The starting design is a helical minibinder of 92 residues, directed at the tRNA threonylcarbamoyladenosine biosynthesis protein TsaE from the Terrabacteria group.

Target sequence: MNSYQIRSKSADETMAFASRLAKQLQPGDVITLEGNLGAGKTTFTKGLAKGLDIKRTVNSPTFTIIKEYEGIYPLYHIDAYRLGDHEEDLGLDEYFEGDGITVVEWAKFIEDELPEEYINIQIRYTEDDGRFIELNPIGERFEKLCRELVE

Starting design: SEEELEGLTPGERRERQAKIDDIFRILSDFLKEALPFAREQGDDDFYAYLLEHQSDMQEDVETATIAELDELRENLLGFIAVFKERIRRARQ

Here is the predicted structure of the unmutated complex.
């Protein structure tokens, strides 16, 4: 299993990379997004939205479990932290097998509900106030996608 | 959005700022209880989640319209209600 990394020096570079990724995604694709406080998860998600031609302002889903945005494909932004305490079925497979792109934060709380193939993305600070963006593809299509994206 | 915010009148900018101040007053009051509770429970995920929530709100208000601020406030109050019940149950 291969891991791919790029260095980002600014929010603009993070958004640009996320936009490039978004243009390679297809309906039903799932991304899990991780990062410590202030690492750039919202910036990354805004970049994905830009790549999907989403015009509405993208916010954190923290106050709602699932936010939906309309673009070339729908973007579903899920905060899975609250799902870990839920006993009701929210139909996550409808999103993961659906008509749009799904981004999941706090995915550790729904690991057993994730599809067999997806991209795990981790954003970390560097010592010089930059970021590393690590892509961990799970599945052959995503492995090829990530390899070609990073080049 | 930043573009929508550039068209605000001075009065609308004052109204917008008052709503932002109110949101952070509400959030600050909640965190004064919730952060110590998270530590008491040894719940590092909850503690990190609360701090991320605060950070996200700081970013979200920068581009929120007045209507979006009203929505953020309503959602924040709903979030607080869920976690206040969690705190109450843990202390019984």
């Amino acid at each position: 299993m291969n891991s791919y990394q790029i260095r980002s020096k600014s929010a603009d570079e993070t958004m640009a990379f996320a936009s490039r990724l978004a243009k390679q995604l297809q309906p039903g694709d799932v991304i899990t997004l991780e990062g410590n406080l202030g690492a750039g998860k919202t910036t990354f998600t805004k970049g994905l939205a830009k790549g999907l031609d989403i015009k509405r302002t993208v916010n954190s889903p923290t106050f709602t479990i699932i936010k939906e945005y309309e673009g070339i494909y729908p973007l579903y932004h899920i905060d899975a932290y609250r799902l870990g305490d839920h006993e009701e079925d929210l139909g996550l497979d409808e999103y993961f097998e659906g008509d749009g792109i799904t981004v999941v934060e706090w995915a550790k709380f729904i690991e057993d509900e994730l599809p067999e193939e997806y991209i795990n993305i981790q954003i970390r600070y560097t010592e010089d106030d930059g970021r590393f963006i690590e892509l961990n593809p799970i599945g052959e299509r995503f492995e090829k996608l990530c390899r070609e994206l990073v080049e | 959005s930043e573009e929508e915010l550039e068209g605000l009148t001075p009065g609308e900018r004052r109204e917008r700022q008052a709503k932002i101040d109110d949101i952070f007053r509400i959030l600050s009051d909640f965190l004064k209880e919730a952060l110590p509770f998270a530590r008491e429970q040894g719940d590092d995920d909850f503690y990190a989640y609360l701090l991320e929530h605060q950070s996200d709100m700081q970013e979200d208000v920068e581009t929120a319209t007045i209507a979006e601020l009203d929505e953020l406030r309503e959602n924040l109050l709903g979030f607080i209600a869920v976690f206040k019940e969690r705190i109450r149950r843990a202390r019984q």

The binder lays helices 3 and 4 against the target. Helix 3 runs from target Trp106 and Phe109, past Asp79 and Tyr81, to the target loop spanning Asn59 to Phe63. Helix 4 sits alongside it, also touching target Phe63 and Tyr81. All structures and changes in binding described here are predictions, not measurements.

## Position 46

Replacing binder Phe46 with Leu is computed to be neutral. Both side chains rest against target Tyr81 from helix 3, which suggests that this contact needs no aromatic ring. The parent sequence, meaning the best design so far, keeps Phe46.

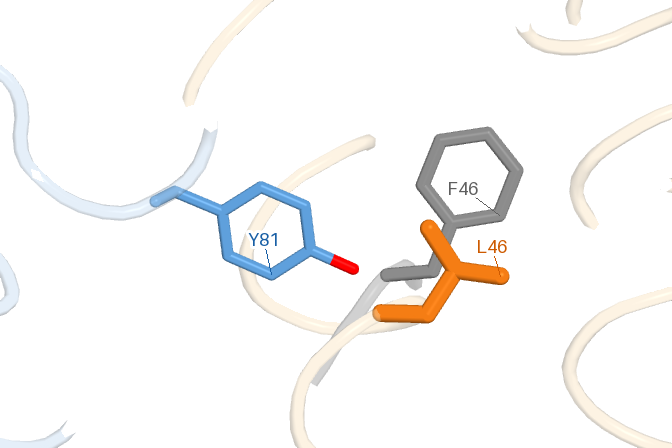
Phe46 to Leu, with the old side chain in gray, the new one in orange and target Tyr81 in blue. Throughout, dashed lines are the polar contacts of just the one model drawn; the description keeps to bonds found in a majority of the models.

## Positions 60 and 83

Asp60 to Leu and Phe83 to Gln together make little computed difference. On helix 3, Leu60 touches target Asn59 as the aspartate does, while on helix 4, Gln83 gives up the ring's contact with target Tyr81. That contact may be dispensable, or the effects may cancel. Neither replacement is kept.

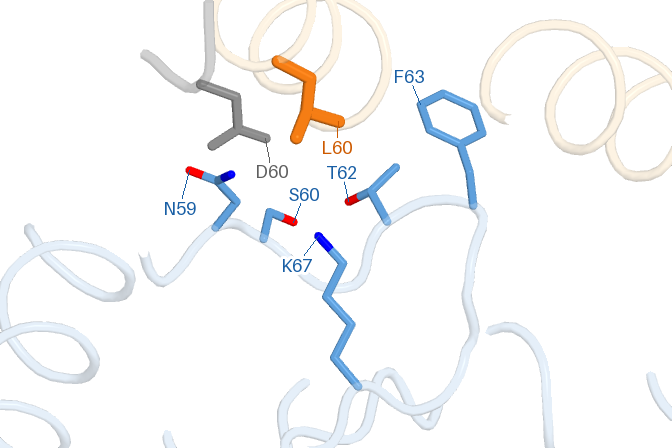
Asp60 to Leu, with target Asn59, Ser60, Thr62, Phe63 and Lys67.

## Position 49

Tyr49 to His is computed to be favorable and enters the parent sequence. Like tyrosine, this helix 3 histidine hydrogen bonds to target Asp79 and lies against Tyr81 and Trp106. Nearby, binder Ala48 now reaches target Trp106, binder Asp56 meets target Thr62, and binder His53 bonds to the backbone of target Phe63. The smaller ring may let the helix settle closer.

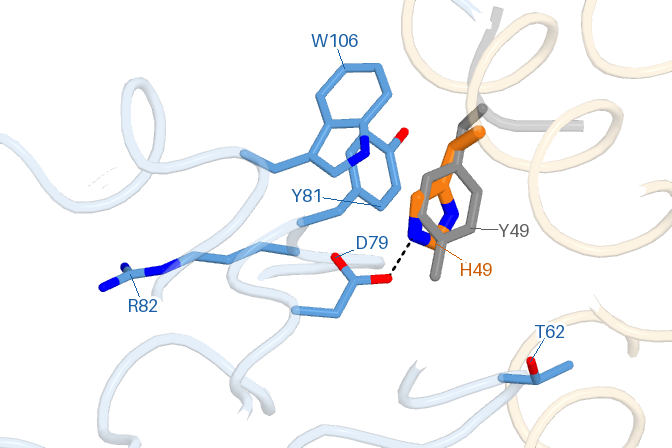
Tyr49 to His, with target Asp79, Tyr81 and Trp106.

## Positions 72 and 82

The variant combining Leu72 to Met and Val82 to Glu, both on helix 4, is computed to be neutral. Neither residue at position 72 touches the target consistently. Glu82 trades valine's nonpolar contact with target Leu83 for a salt bridge to Arg82 and a hydrogen bond to His86, perhaps an even exchange. The parent sequence stands.

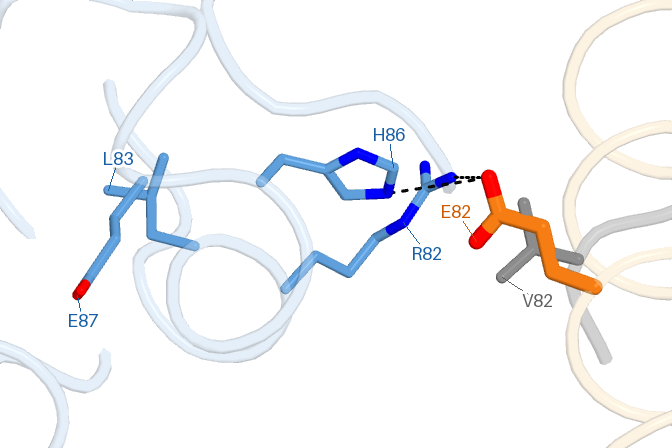
Val82 to Glu, with target Arg82, Leu83, His86 and Glu87.

## Position 56

Asp56 to Asn is computed to be strongly favorable and is carried forward. The helix 3 aspartate hydrogen bonds to target Ser60 and touches both Ser60 and Thr62, whereas asparagine retains only the Thr62 contact. These contacts do not explain the gain. One possibility is that a neutral amide costs less to shield from water than a carboxylate.

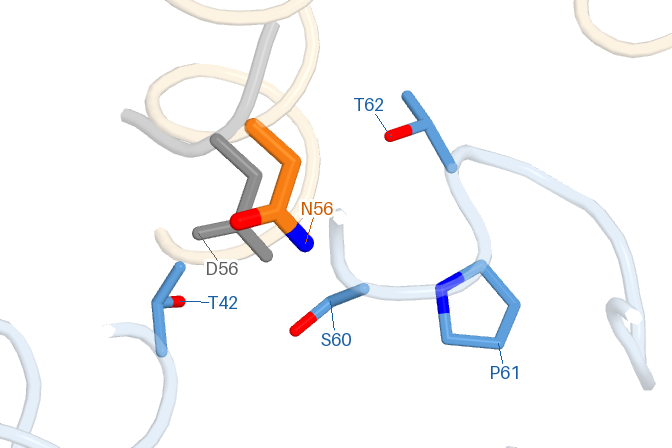
Asp56 to Asn, with target Thr42, Ser60, Pro61 and Thr62.

## Position 75

On helix 4, Asn75 to Asp is computed to be strongly unfavorable, so Asn75 stays. Asparagine lies against target Phe63, while aspartate instead forms a salt bridge with target Lys67. Binder Leu27 also loses target Phe63, and binder Phe46 loses target Leu83. The new charge pairing apparently cannot repay the lost packing.

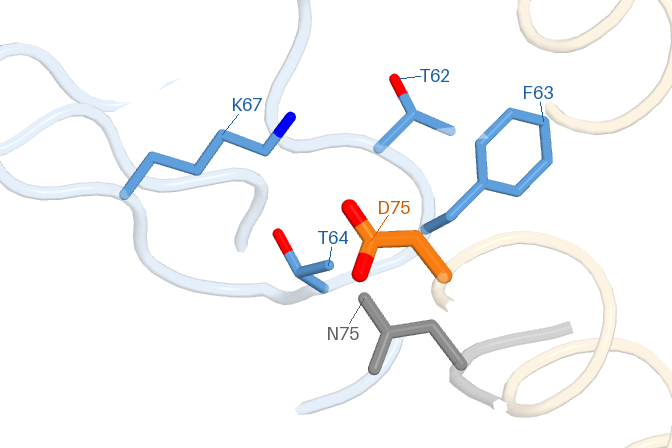
Asn75 to Asp, with target Thr62, Phe63, Thr64 and Lys67.

## Position 79

Phe79 to Val is computed to be unfavorable by a large margin and is set aside. From helix 4, phenylalanine spans target Phe63 and Leu83, whereas valine touches Phe63 and Arg82. Binder Leu27, Phe46 and Met57 also lose contacts. A short, branched side chain probably fills this hydrophobic space poorly, and valine is also less suited to a helix.

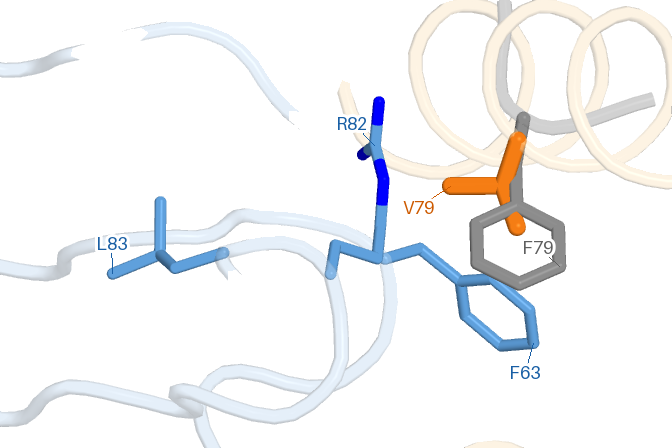
Phe79 to Val, with target Phe63, Arg82 and Leu83.

## Position 57

The replacement Met57 to Gln is computed to be strongly unfavorable and is dropped. Methionine on helix 3 presses against target Thr62 and Phe63, which glutamine only grazes. Binder Phe46 and Phe79 also lose target Leu83. Since the side chains are similar in length, the likelier problem is a polar amide beside the target's aromatic ring.

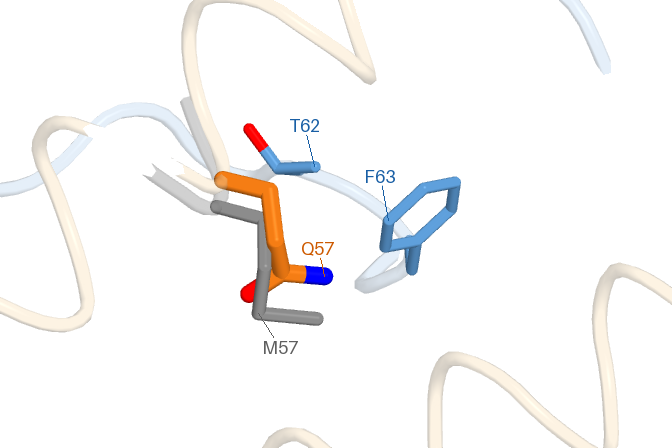
Met57 to Gln, with target Thr62 and Phe63.

## Positions 75 and 89

Together, Asn75 to Thr and Arg89 to Lys on helix 4 are computed to be strongly unfavorable, and neither is kept. Thr75 still touches target Phe63 and adds Thr64, but Lys89 fails to maintain arginine's salt bridge to target Asp85. Either lysine's shorter reach or threonine's branching could be responsible, and this variant cannot separate them.

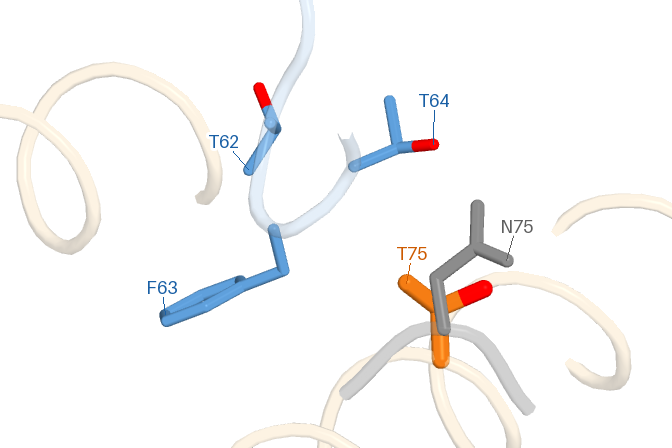
Asn75 to Thr, with target Thr62, Phe63 and Thr64.

## Positions 52 and 57

Glu52 to Gln with Met57 to Ala is computed to be favorable, and both helix 3 replacements join the parent sequence. Glu52 forms a salt bridge with target Lys41 but sits near the like charge of target Glu105. Gln52 gives up the bridge, hydrogen bonds to Glu105 and preserves a bond to target Trp106.

Ala57 retains target Phe63 but loses Thr62, while binder His53 gains a bond to target Asp79 and binder Leu72 reaches target Phe63. Relieved repulsion and a closer fit are both plausible, so neither replacement can take sole credit.

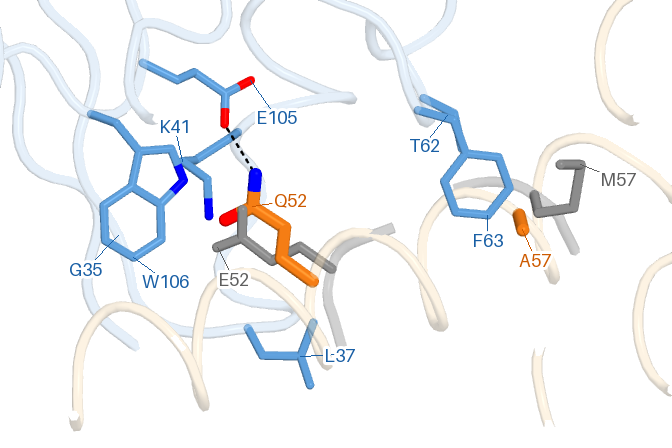
Glu52 to Gln and Met57 to Ala, with target Lys41, Thr62, Phe63, Glu105 and Trp106.

## Position 53

His53 to Phe is computed to be strongly unfavorable, leaving histidine in place on helix 3. Both rings lie against target Thr62 and Phe63, but phenylalanine cannot make histidine's hydrogen bonds to target Asp79 and the Phe63 backbone. It probably covers those polar groups without offering them a partner.

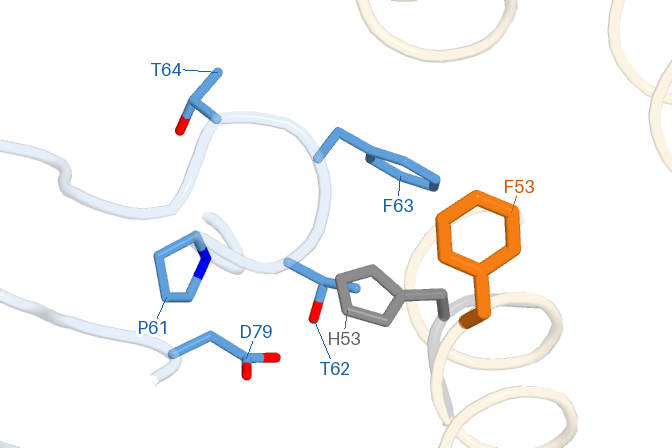
His53 to Phe, with target Thr62, Phe63 and Asp79.

## Position 79 revisited

Phe79 to Trp is computed to be neutral and is not adopted. The larger ring still meets target Phe63, although binder His49 loses its bond to target Asp79. Set beside the valine variant, this suggests that the position needs bulk and that phenylalanine supplies enough.

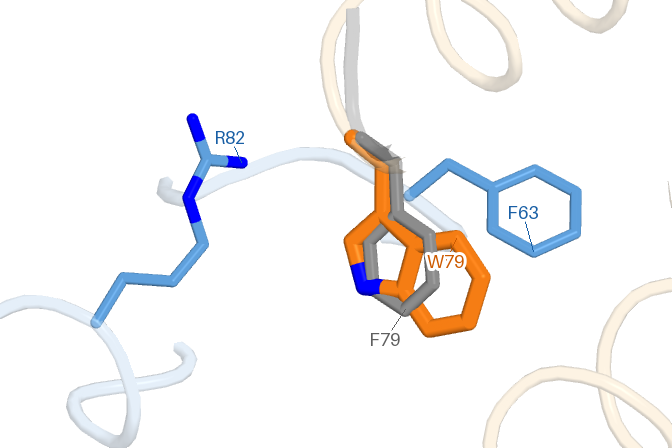
Phe79 to Trp, with target Phe63 and Arg82.

## Position 75 revisited

In the updated parent sequence, Asn75 to Asp is computed to be unfavorable and is again left out. This time aspartate stays against target Phe63 and forms no salt bridge, while binder Asn56 loses touch with target Ser60. A penalty in both settings suggests that negative charge is costly beside this ring.

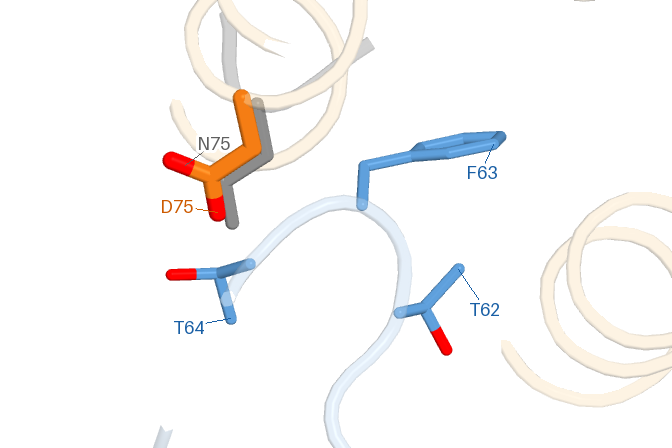
Asn75 to Asp, with target Thr62, Phe63 and Thr64.

## Position 53 revisited

His53 to Gln leaves predicted binding about the same, so His53 remains. Glutamine loses the contact with target Thr62 but reproduces the hydrogen bonds to target Asp79 and the Phe63 backbone. Given the phenylalanine result, these bonds appear to matter more than having a ring.

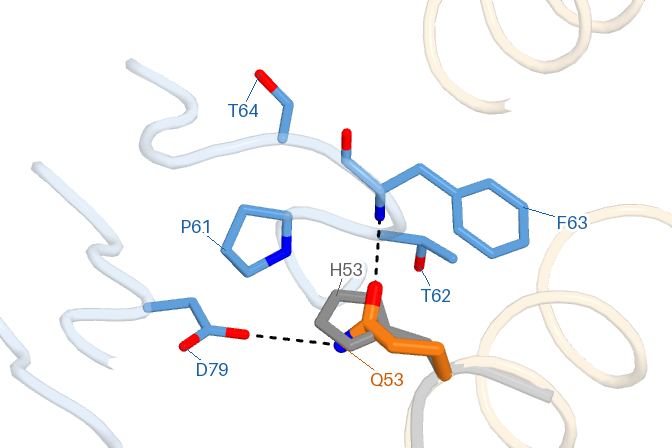
His53 to Gln, with target Thr62, Phe63 and Asp79.

## Position 27

On helix 2, Leu27 to Phe is computed to be neutral, and the parent sequence is unchanged. Either side chain reaches target Phe63, so leucine seems to provide all the nonpolar surface this contact can use.

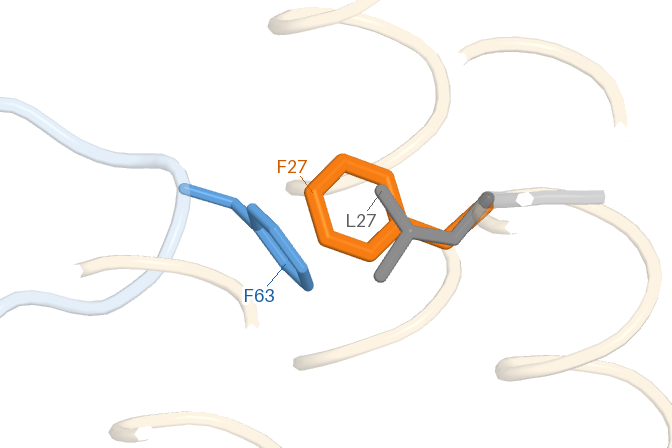
Leu27 to Phe, with target Phe63.

## Position 45

Asp45 to Asn is computed to be neither favorable nor unfavorable and is not retained. Both residues sit against target Trp106 and Phe109 from helix 3, and the salt bridge to target Lys108 becomes a hydrogen bond. A neutral polar partner seems sufficient here.

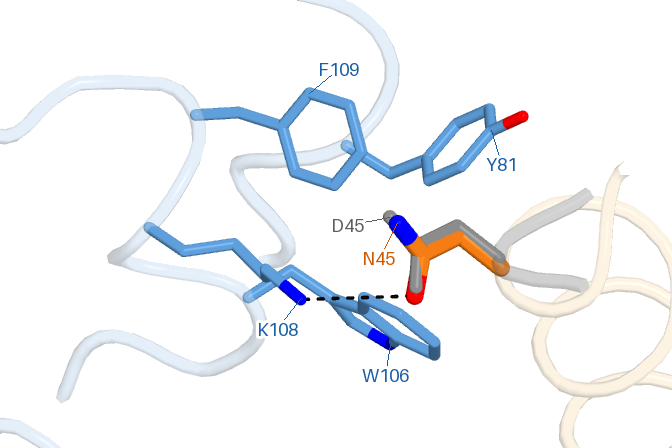
Asp45 to Asn, with target Trp106, Lys108 and Phe109.

## The resulting design

The best design carries Tyr49 to His, Glu52 to Gln, Asp56 to Asn and Met57 to Ala. Relative to the start it is computed to be strongly favorable, and its interface is predicted with confidence.

Final sequence: SEEELEGLTPGERRERQAKIDDIFRILSDFLKEALPFAREQGDDDFYAHLLQHQSNAQEDVETATIAELDELRENLLGFIAVFKERIRRARQ

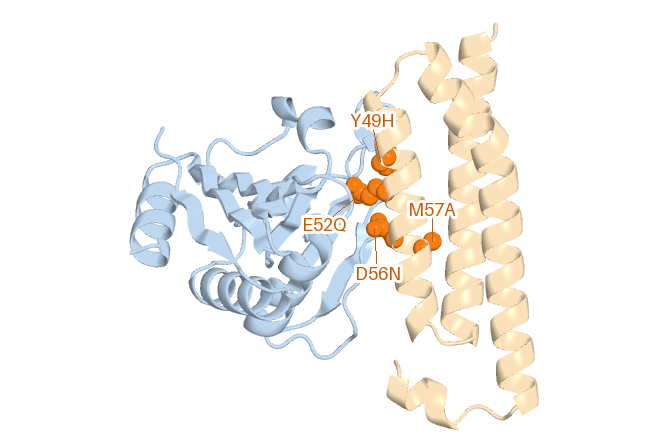
The final complex, with the target in pale blue, the binder in pale orange and side chains that differ from the start as orange spheres.

## What the target wants

The predictions favor a binder that surrounds target Phe63 with uncharged, mostly nonpolar side chains, here Leu27, Ala57, Leu72, Asn75, Leu76 and Phe79. Among the residues tried, they prefer a large aromatic at binder position 79, a nonpolar residue at 57 and asparagine at 75.

Along binder helix 3, they favor neutral polar residues. Histidine at 49 and histidine or glutamine at 53 bond to target Asp79, with position 53 also engaging the target's Phe63 backbone. Asparagine suits 56, beside target Thr62, and glutamine at 52, tested only together with Ala57, partners target Glu105. Binder positions 27, 45 and 46 tolerate conservative replacements.

The predictions argue against aspartate at binder positions 56 and 75, phenylalanine at 53, glutamine at 57, valine at 79, and the pairing of Thr75 with Lys89. Overall, they reward packing around target Phe63 and well matched hydrogen bonds more than added salt bridges.